This site on a DUF86 domain-containing protein from Arcobacteraceae posed a problem of mixed chemistry. Phenylalanines and aliphatic side chains lay among acidic loops, basic residues and exposed backbone, so a binder had to cover greasy surface without stranding the polar groups beside it. The starting design was a helical minibinder of 72 residues.

Target sequence: MSENKFDAMQFSEILKDTNFSDDISIKDIKLNDKDYLNKRFGIKRYLFNNILDSIETINFAFSSKIDSKIVQSSIYMNIMRVDEEFYKLKDDCEFEVLQKFDSEDLKFIREIRNLIEFNYEKIEHKDIYIIVKKVLPNIKNIIENID

Starting binder sequence: MEEAKRVIREKVAAASSRAHALKVLSDIQEINDFMSEQAVAATDSEEEIAYYDETYAEIKAFIHEVYDEVMS

Folding the sequences together gives this model.
Amino acid sequence: MSENKFDAMQFSEILKDTNFSDDISIKDIKLNDKDYLNKRFGIKRYLFNNILDSIETINFAFSSKIDSKIVQSSIYMNIMRVDEEFYKLKDDCEFEVLQKFDSEDLKFIREIRNLIEFNYEKIEHKDIYIIVKKVLPNIKNIIENID
Amino acid sequence: MEEAKRVIREKVAAASSRAHALKVLSDIQEINDFMSEQAVAATDSEEEIAYYDETYAEIKAFIHEVYDEVMS
């Protein structure tokens, strides 16, 4: 059978024949479809660009020093967007990439995102300050150094 | 499906480190993604597409299960 079918047996046979060496990218040896590889690379880069865009928006809103509900909502919504993009990376099984980030940073973002959703009024200025001045700069630096 | 799950665990267990194990899981999902996309693109049958999507989802769910074990 040389049809382009997909089942668990064919999948297991492909895995058996694959060398998962640490120093060889599976994209280079098993996935020869250049259009497919370009599409996958583009999707991952899109998710990182969404994170960077949200960070930029938070920084701009925070530096404005405007004390308004509109500015606050922009910061909060973009914190939630950062959390959502990391969730998408995990859901998409980008585990190697996720390991490059500080787990405490991701945990803190998730904790603040939960407060935004369930206990909005308990968010303190010090929490936002930590995100803007420590957590997000660290995340940005890591993204900018991923090949 | 049980054979596929056994092979996934075997490949992950053969990894030299946690970081290598996570790379193996990511690579296995890339294969799952590619094979599913190729199969779905090759057919107009709703029944075949549903079968391919179900196979894809079961493998992906198992990959997440193994990820949780590696990280525990």

All structures and binding effects described here came from model predictions, and none should be taken as an experimental result. Each round made a few edits to the parent, the best design up to that point. Edited residues always belong to the binder.

Round 1 combined D33E in helix 2 with Y67F in helix 3. Asp33 had formed a salt bridge with target Arg40, and Tyr67 had rested against target Lys90 and Phe95. Next to the parent, the variant was predicted to bind worse, and it was dropped. Glu33 only grazed target Lys30, while Phe67 kept the old contacts and added target Leu98. Binder Ser26 lost its hydrogen bonds to the backbone of target Cys93 and Phe95, so lost polar contacts may have outweighed the added hydrophobic one.

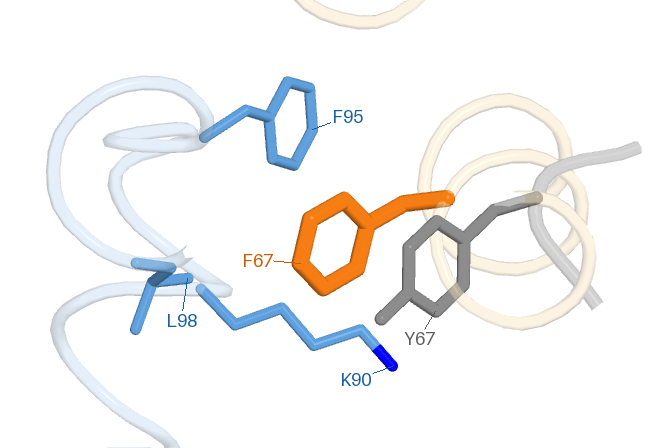
Y67F beside target Lys90, Phe95 and Leu98, with the old side chain gray, the new one orange and target residues blue. Here and below, any dashes link polar atoms that lie close in one sampled model; the description keeps to bonds found in a majority of the models.

Round 2 made K11E, N32I and Y52H, one in each helix. Lys11 had hydrogen-bonded to the backbone of target Leu15 and Thr18 and leaned on Phe20. Asn32 had touched target Phe11, and Tyr52 target Phe6. Given these edits, the model expected greatly diminished binding, and the parent stayed. The variant could not be placed reliably. Glutamate cannot donate hydrogen bonds to backbone carbonyls as lysine does, which is one possible cause among the three edits.

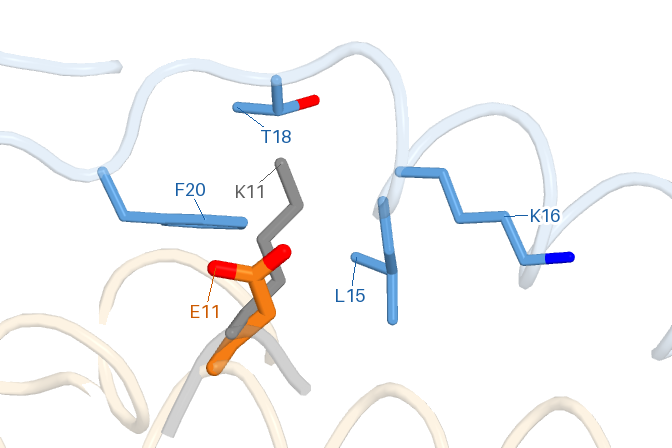
K11E with target Leu15, Lys16, Thr18 and Phe20.

Round 3 paired A19R, early in helix 2, with Y67F. Ala19 had only brushed target Gln99, and Tyr67 lay against target Lys90 and Phe95. With this pair, predicted binding weakened sharply, and neither edit was kept. Arg19 formed salt bridges with target Asp22 and Glu96, and Phe67 again reached target Leu98. As in round 1, binder Ser26 lost its backbone partners and binder Glu30 its backbone hydrogen bond with target Tyr36. The repetition cast suspicion on Y67F, although it was never tested alone.

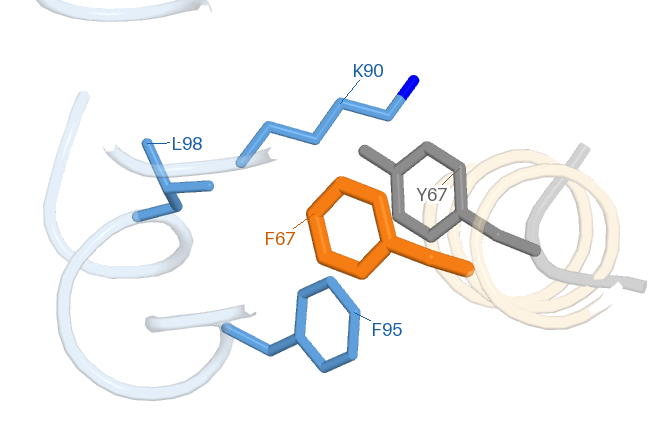
Y67F with target Lys90, Phe95 and Leu98.

Round 4 made K11Q and K60H. Lys11 had bonded to the backbone of target Leu15 and Thr18. Lys60, in helix 3, had bonded to the backbone of target Asp91 and touched Cys93. Our model estimated that the edits left binding about the same, so the parent remained. Gln11 retained the bond to target Leu15 and the contact with Phe20, and His60 retained the bond to target Asp91. A neutral hydrogen-bond donor apparently could stand in for either lysine.

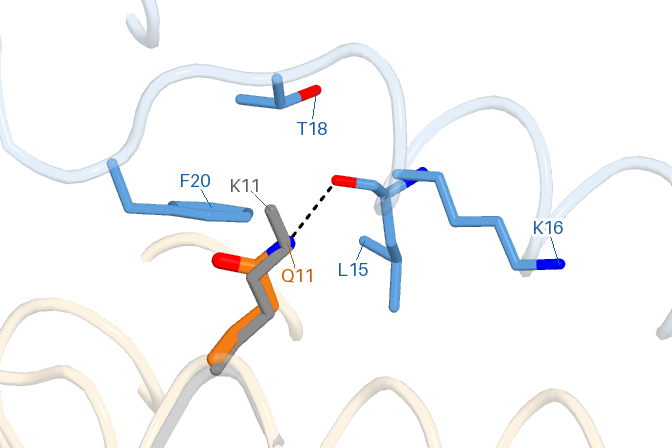
K11Q with target Leu15, Lys16, Thr18 and Phe20.

Round 5 made Q29V and M35W in helix 2. Gln29 had touched target Cys93, while Met35 had nestled among target Phe6, Gln10, Phe11 and Ile14. For this variant, the interface was computed to bind far worse, and it was discarded. No trustworthy pose emerged. A rigid indole may not fit where flexible methionine did, though valine's poor helix propensity could also have contributed.

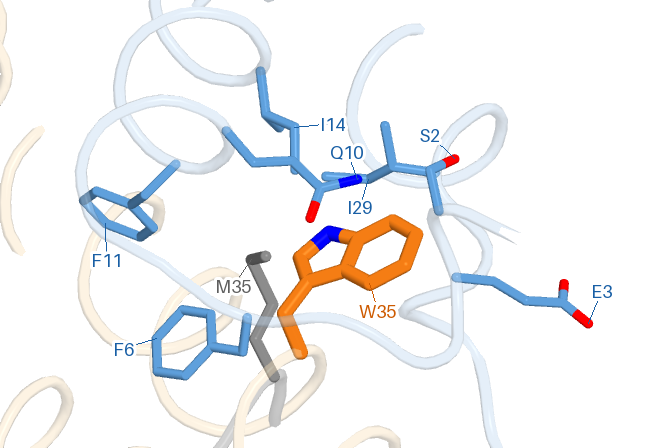
M35W among target residues including Phe6, Gln10, Phe11 and Ile14.

Round 6 made A19V and D27L, both in helix 2. Ala19 had skimmed target Gln99, and Asp27 had held its carboxylate against target Phe20 and Ile26. Next to the parent, the variant was predicted to bind better, and it became the new parent. Val19 settled against target Gln99, and Leu27 spread across target Phe20, Ile24, Ser25, Ile26 and Ile29. Binder Ser16, His20 and Lys23 gained hydrogen bonds to target Ser21 or Asp22. Replacing a charge in greasy surroundings probably helped, though the two edits were not separated.

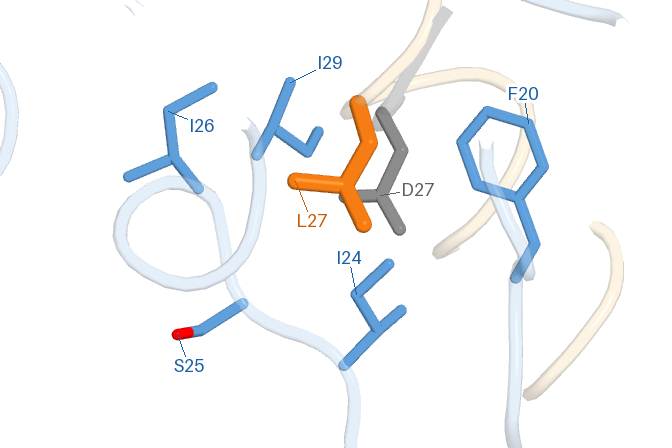
D27L with target Phe20, Ile24, Ser25, Ile26 and Ile29.

Round 7 made H20E, L27K and E30Q along helix 2. His20 had hydrogen-bonded to target Phe20, Ser21 and Asp22, and Leu27 had covered the adjoining hydrophobic patch. Glu30 had touched target Ile26, close to the like charge of Glu94. Given these edits, the model expected diminished binding, and they were set aside. Glu20 held no lasting contact, Lys27 reached only target Phe20, and Gln30 met target Leu31 and Arg40. An acid near target Asp22 and a charge back on the greasy patch were both plausible costs.

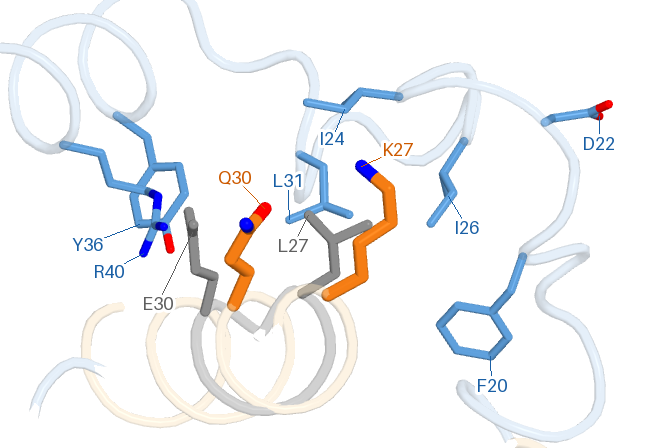
L27K and E30Q with target residues including Phe20, Ile24, Ile26, Leu31 and Arg40.

Round 8 combined V7W in helix 1 with Y67I. Val7 had sat against target Leu15 and Lys16, and Tyr67 against target Lys90 and Phe95. With these edits, modelled binding fell steeply, and the parent was retained. The model found no convincing arrangement for the complex. Tryptophan may have crowded a space suited to valine, or isoleucine may have been a poor substitute for the tyrosine ring.

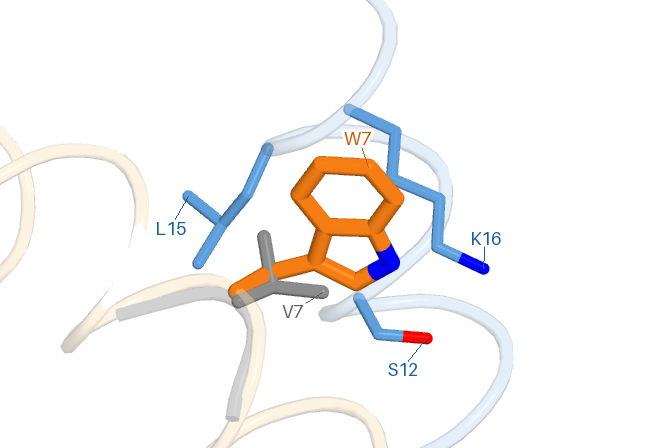
V7W laid onto the parent's pose, with target Ser12, Leu15 and Lys16.

Round 9 made Q29Y, F34N and A39G in helix 2. Gln29 had touched target Cys93, Phe34 had lain across target Leu31, Asp33 and Tyr36, and Ala39 had met target Phe6. Our model estimated that the set boosted binding, and all three edits were carried forward. Tyr29 reached target Asp92 as well as Cys93, Asn34 touched only target Tyr36, and Gly39 just skimmed target Asn4. The tyrosine's wider reach, or a polar residue near target Asp33, may have helped, but with two positions losing contact the explanation remained incomplete.

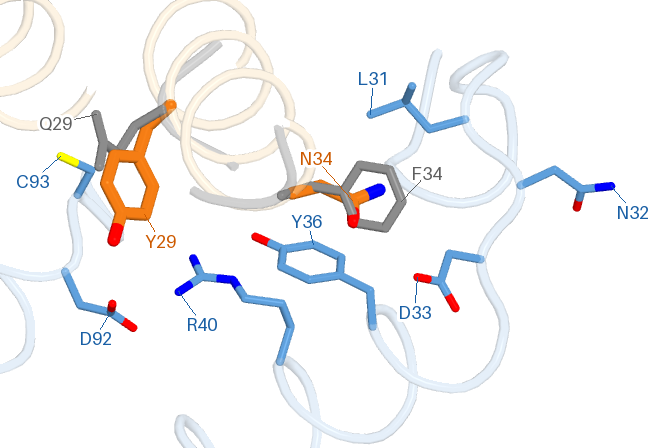
F34N and Q29Y with target residues including Leu31, Asp33, Tyr36, Asp92 and Cys93.

Round 10 made V24W in helix 2 and H64F in helix 3. Val24 had touched target Phe20, while His64 had bonded to the backbone of target Lys90 and contacted Asp91 and Phe95. For this variant, the interface was predicted to bind about as before, and the parent stood. Trp24 added a hydrogen bond to the backbone of target Ser21, but binder His20 lost its bonds to that loop's backbone. Phe64 lay against target Lys90, Asp91, Cys93 and Phe95 without a hydrogen bond. Gains and losses seemingly cancelled.

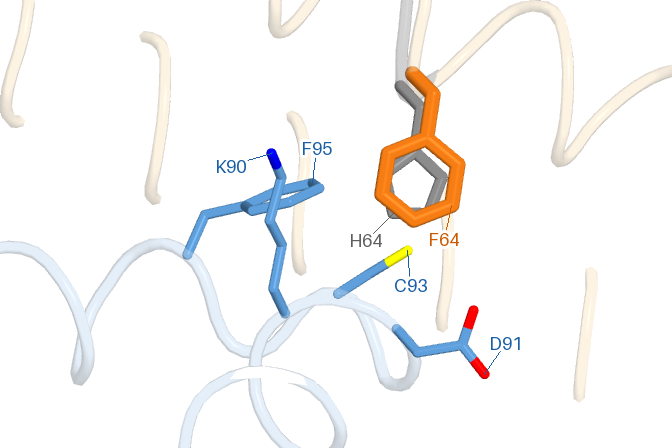
H64F with target Lys90, Asp91, Cys93 and Phe95.

Round 11 made I28M in helix 2, with Y56L and K60F in helix 3. Ile28 had pressed against target Leu15 and Phe20, and Tyr56 had grazed target Phe6. Lys60 had engaged target Asp91 through a salt bridge and a backbone hydrogen bond. Next to the parent, the variant was predicted to bind far worse, and it was abandoned. Its pose was too uncertain to read. Phenylalanine could supply neither polar bond, but disturbed packing at positions 28 and 56 might have mattered as much.

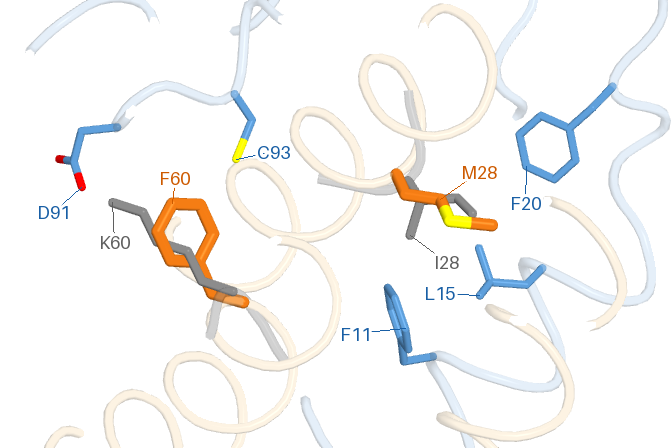
I28M and K60F laid onto the parent's pose, with target Phe11, Leu15, Phe20, Asp91 and Cys93.

Round 12 made N32H and E37N in helix 2. Asn32 had touched target Phe11, and Glu37 had formed a salt bridge with target Lys39. Given this pair, the model expected weaker binding, so the parent was unchanged. His32 still met target Phe11, whereas Asn37 made only glancing contact with target Tyr36. The missing charge pair was a likely cost, although binder Ile31 also slipped off target Ile14.

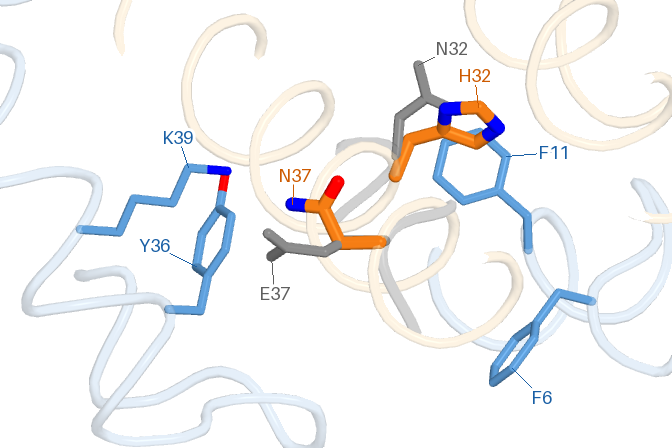
N32H and E37N with target Phe6, Phe11, Tyr36 and Lys39.

Round 13 made L22M, Y51F and K60R. Leu22, in helix 2, had rested on target Phe95 and Gln99. In helix 3, Tyr51 had touched target Asp7, and Lys60 had bonded to target Asp91. With these conservative edits, predicted binding weakened greatly, and none was kept. Each new residue retained its predecessor's partners, including the salt bridge at position 60. Binder Tyr29 left target Asp92 and binder Ile31 left target Ile14, but the contacts did not explain so large a drop.

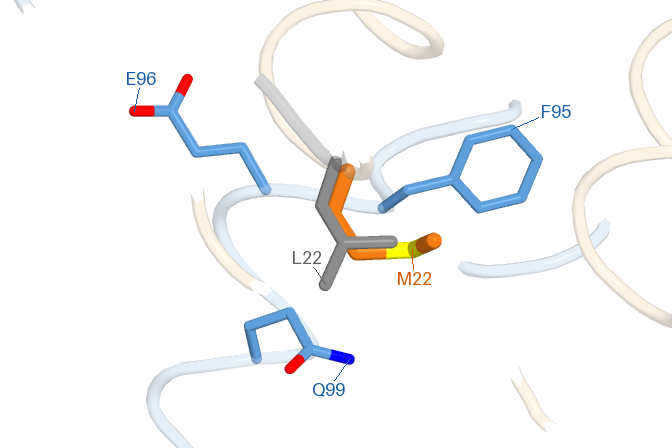
L22M with target Phe95, Glu96 and Gln99.

Round 14 made Y51E and H64Q in helix 3. Tyr51 had lain against target Asp7, and His64 had contacted target Lys90, Asp91 and Phe95. Our model estimated that the edits did not appreciably change binding, and the parent stayed. Glu51 had no persistent partner, while Gln64 hydrogen-bonded to both the backbone and side chain of target Lys90 and still touched Phe95. Position 51 seemed to contribute little, unless the glutamine made up for its loss.

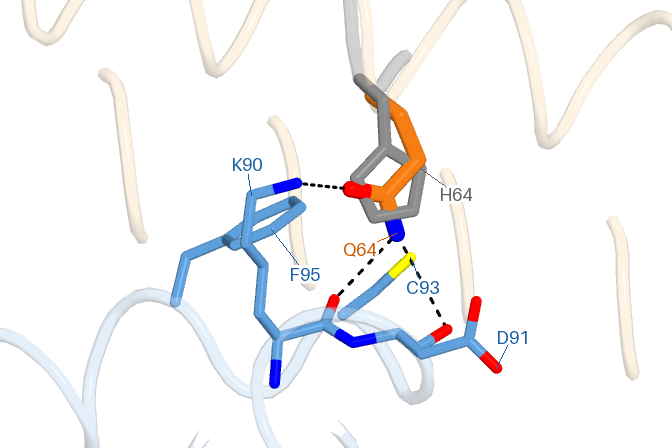
H64Q with target Lys90, Asp91, Cys93 and Phe95.

Round 15 made E3L in helix 1 and S36K in helix 2. Glu3 had formed a salt bridge with target Lys16, and Ser36 had touched target Phe6. For this variant, the interface was computed to bind much as the parent's did, and the edits were not adopted. Leu3 moved to target Met9 and Ser12, and Lys36 stayed on target Phe6. A salt bridge at the binder's tip was apparently exchangeable for modest nonpolar contact.

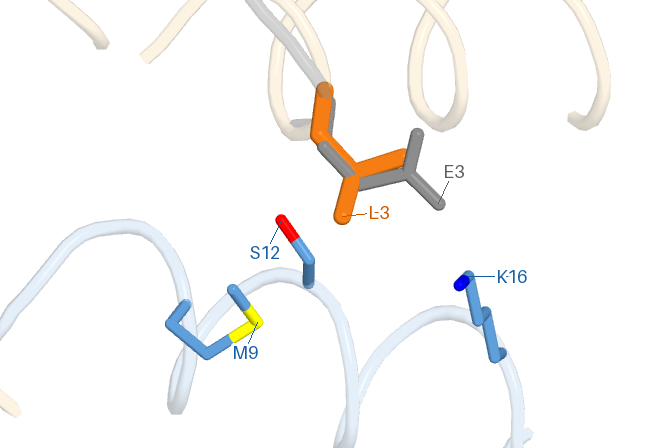
E3L with target Met9, Ser12 and Lys16.

Round 16 made L22R and E37M in helix 2. Leu22 had covered target Phe95 and Gln99, and Glu37 had paired with target Lys39. Next to the parent, the variant was predicted to bind worse, and it was dropped. Arg22 hydrogen-bonded to target Gln99 but left Phe95, and Met37 lay against target Tyr36 with no salt bridge. Either loss could have been responsible, and the second echoed round 12.

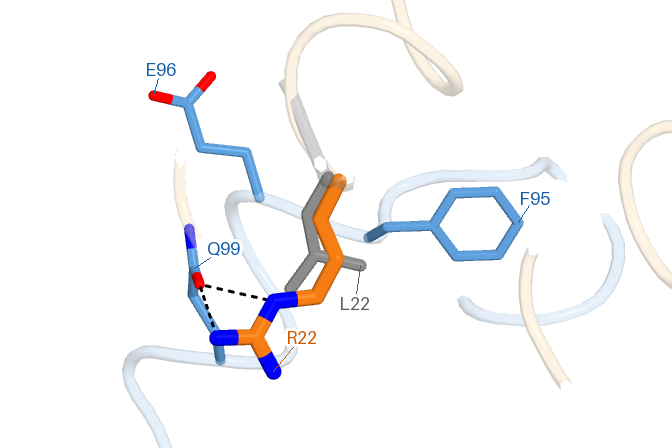
L22R with target Phe95, Glu96 and Gln99.

Round 17 made E30L in helix 2 and T55V in helix 3. Glu30 had contacted target Ile26 and Tyr36 and formed a salt bridge with Arg40, while sitting near Glu94. Thr55 had touched target Phe6. Given these edits, the model expected essentially unaltered binding, so the parent remained. Leu30 lay against target Ile26 and Arg40, and Val55 touched target Phe6 and Asp7. Binder Asp33 took over the salt bridge with target Arg40, which, together with relief from charge repulsion, may have offset the loss.

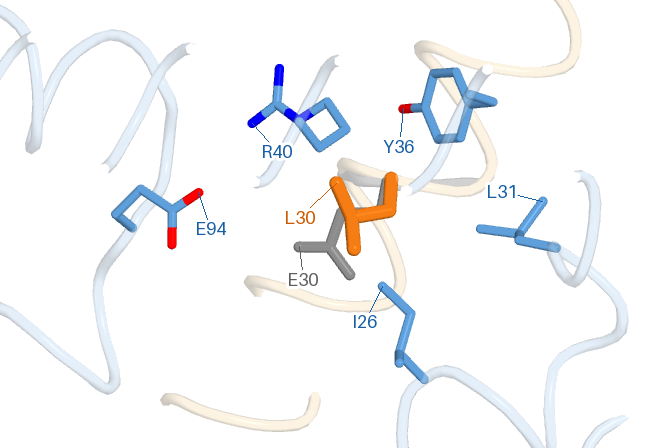
E30L with target Ile26, Leu31, Tyr36, Arg40 and Glu94.

Round 18 made N34H and S36H in helix 2. Asn34 had touched only target Tyr36, and Ser36 had met target Phe6. With the two histidines, predicted binding improved, and the variant became the parent. His34 spanned target Leu31, Asp33 and Tyr36 and hydrogen-bonded to that aspartate, while His36 stayed against target Phe6. Histidine at 34 plausibly combined the reach of the original phenylalanine with the polarity of asparagine, though its effect was not isolated.

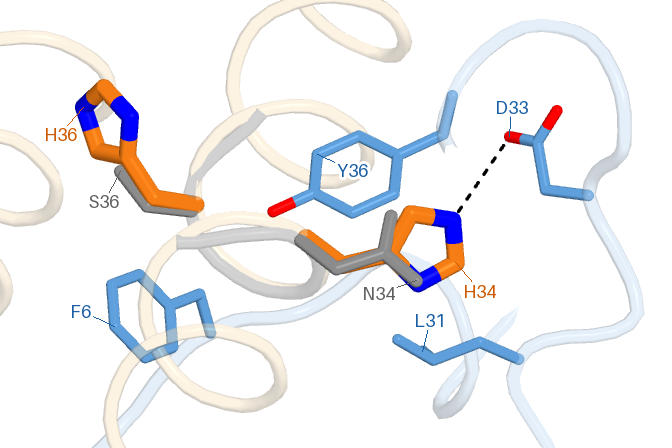
N34H and S36H with target Phe6, Leu31, Asp33 and Tyr36.

Round 19 made K11R in helix 1 and I59V in helix 3. Lys11 had bonded to the backbone of target Leu15 and Thr18 and touched Phe20, and Ile59 had rested on target Phe11. Our model estimated that the pair diminished binding, and the parent was kept. Arg11 still touched target Phe20 but lost the backbone bonds. Val59 remained on target Phe11, while binder Ile8 lost contact with that ring. Since neutral glutamine had been tolerated at 11, donor geometry may have mattered more than charge.

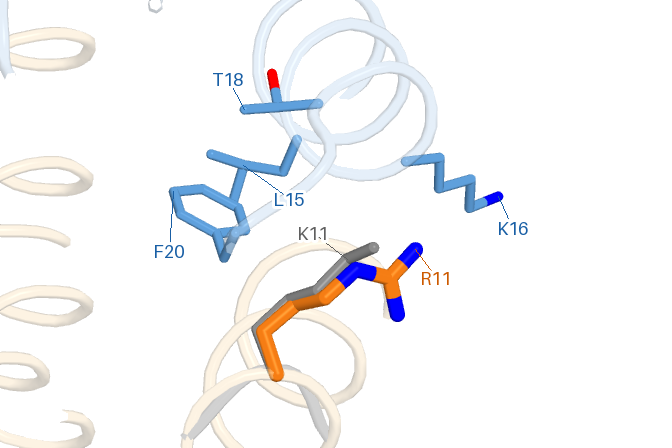
K11R with target Leu15, Lys16, Thr18 and Phe20.

The best design overall came from round 18 and differed from the start by A19V, D27L, Q29Y, F34H, S36H and A39G. It was predicted to bind far better than the starting design, with a confidently modelled interface.

Final binder sequence: MEEAKRVIREKVAAASSRVHALKVLSLIYEINDHMHEQGVAATDSEEEIAYYDETYAEIKAFIHEVYDEVMS

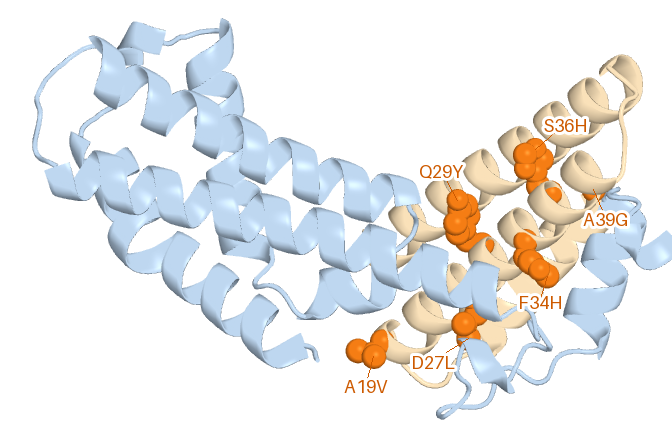
The whole final complex, with the target pale blue, the binder pale orange and side chains that differ from the start as orange spheres.

The predictions favored a binder whose second helix carried most of the interface on close-fitting hydrophobic side chains, though edits always came in groups and single positions remain inferences. Binder Leu27 covered target Phe20, Ile24, Ile26 and Ile29, while binder Ile28, Ile31, Met35 and Ile59 gathered around target Phe11. Binder Leu22 and Tyr67 flanked target Phe95, with Val19 against target Gln99 and Tyr29 against target Cys93.

Around that core, the predictions favored well-placed polar groups. These were lysine or glutamine at binder position 11 for the backbone of target Leu15, histidine at 20 for the loop around target Asp22, and serine at 26 for the backbone of target Cys93 and Phe95. They also included histidine at 34 for target Asp33, glutamate at 37 for target Lys39, and lysine or histidine at 60 for target Asp91. Binder positions 3, 30, 51 and 64 appeared more forgiving.

The variants predicted to bind worse suggested avoiding charge at binder positions 19, 22 and 27, acids at 11 and 20, tryptophan at 7 or 35, and replacement of Tyr67 or Glu37. New salt bridges and conservative substitutions were no assurance of better predicted binding.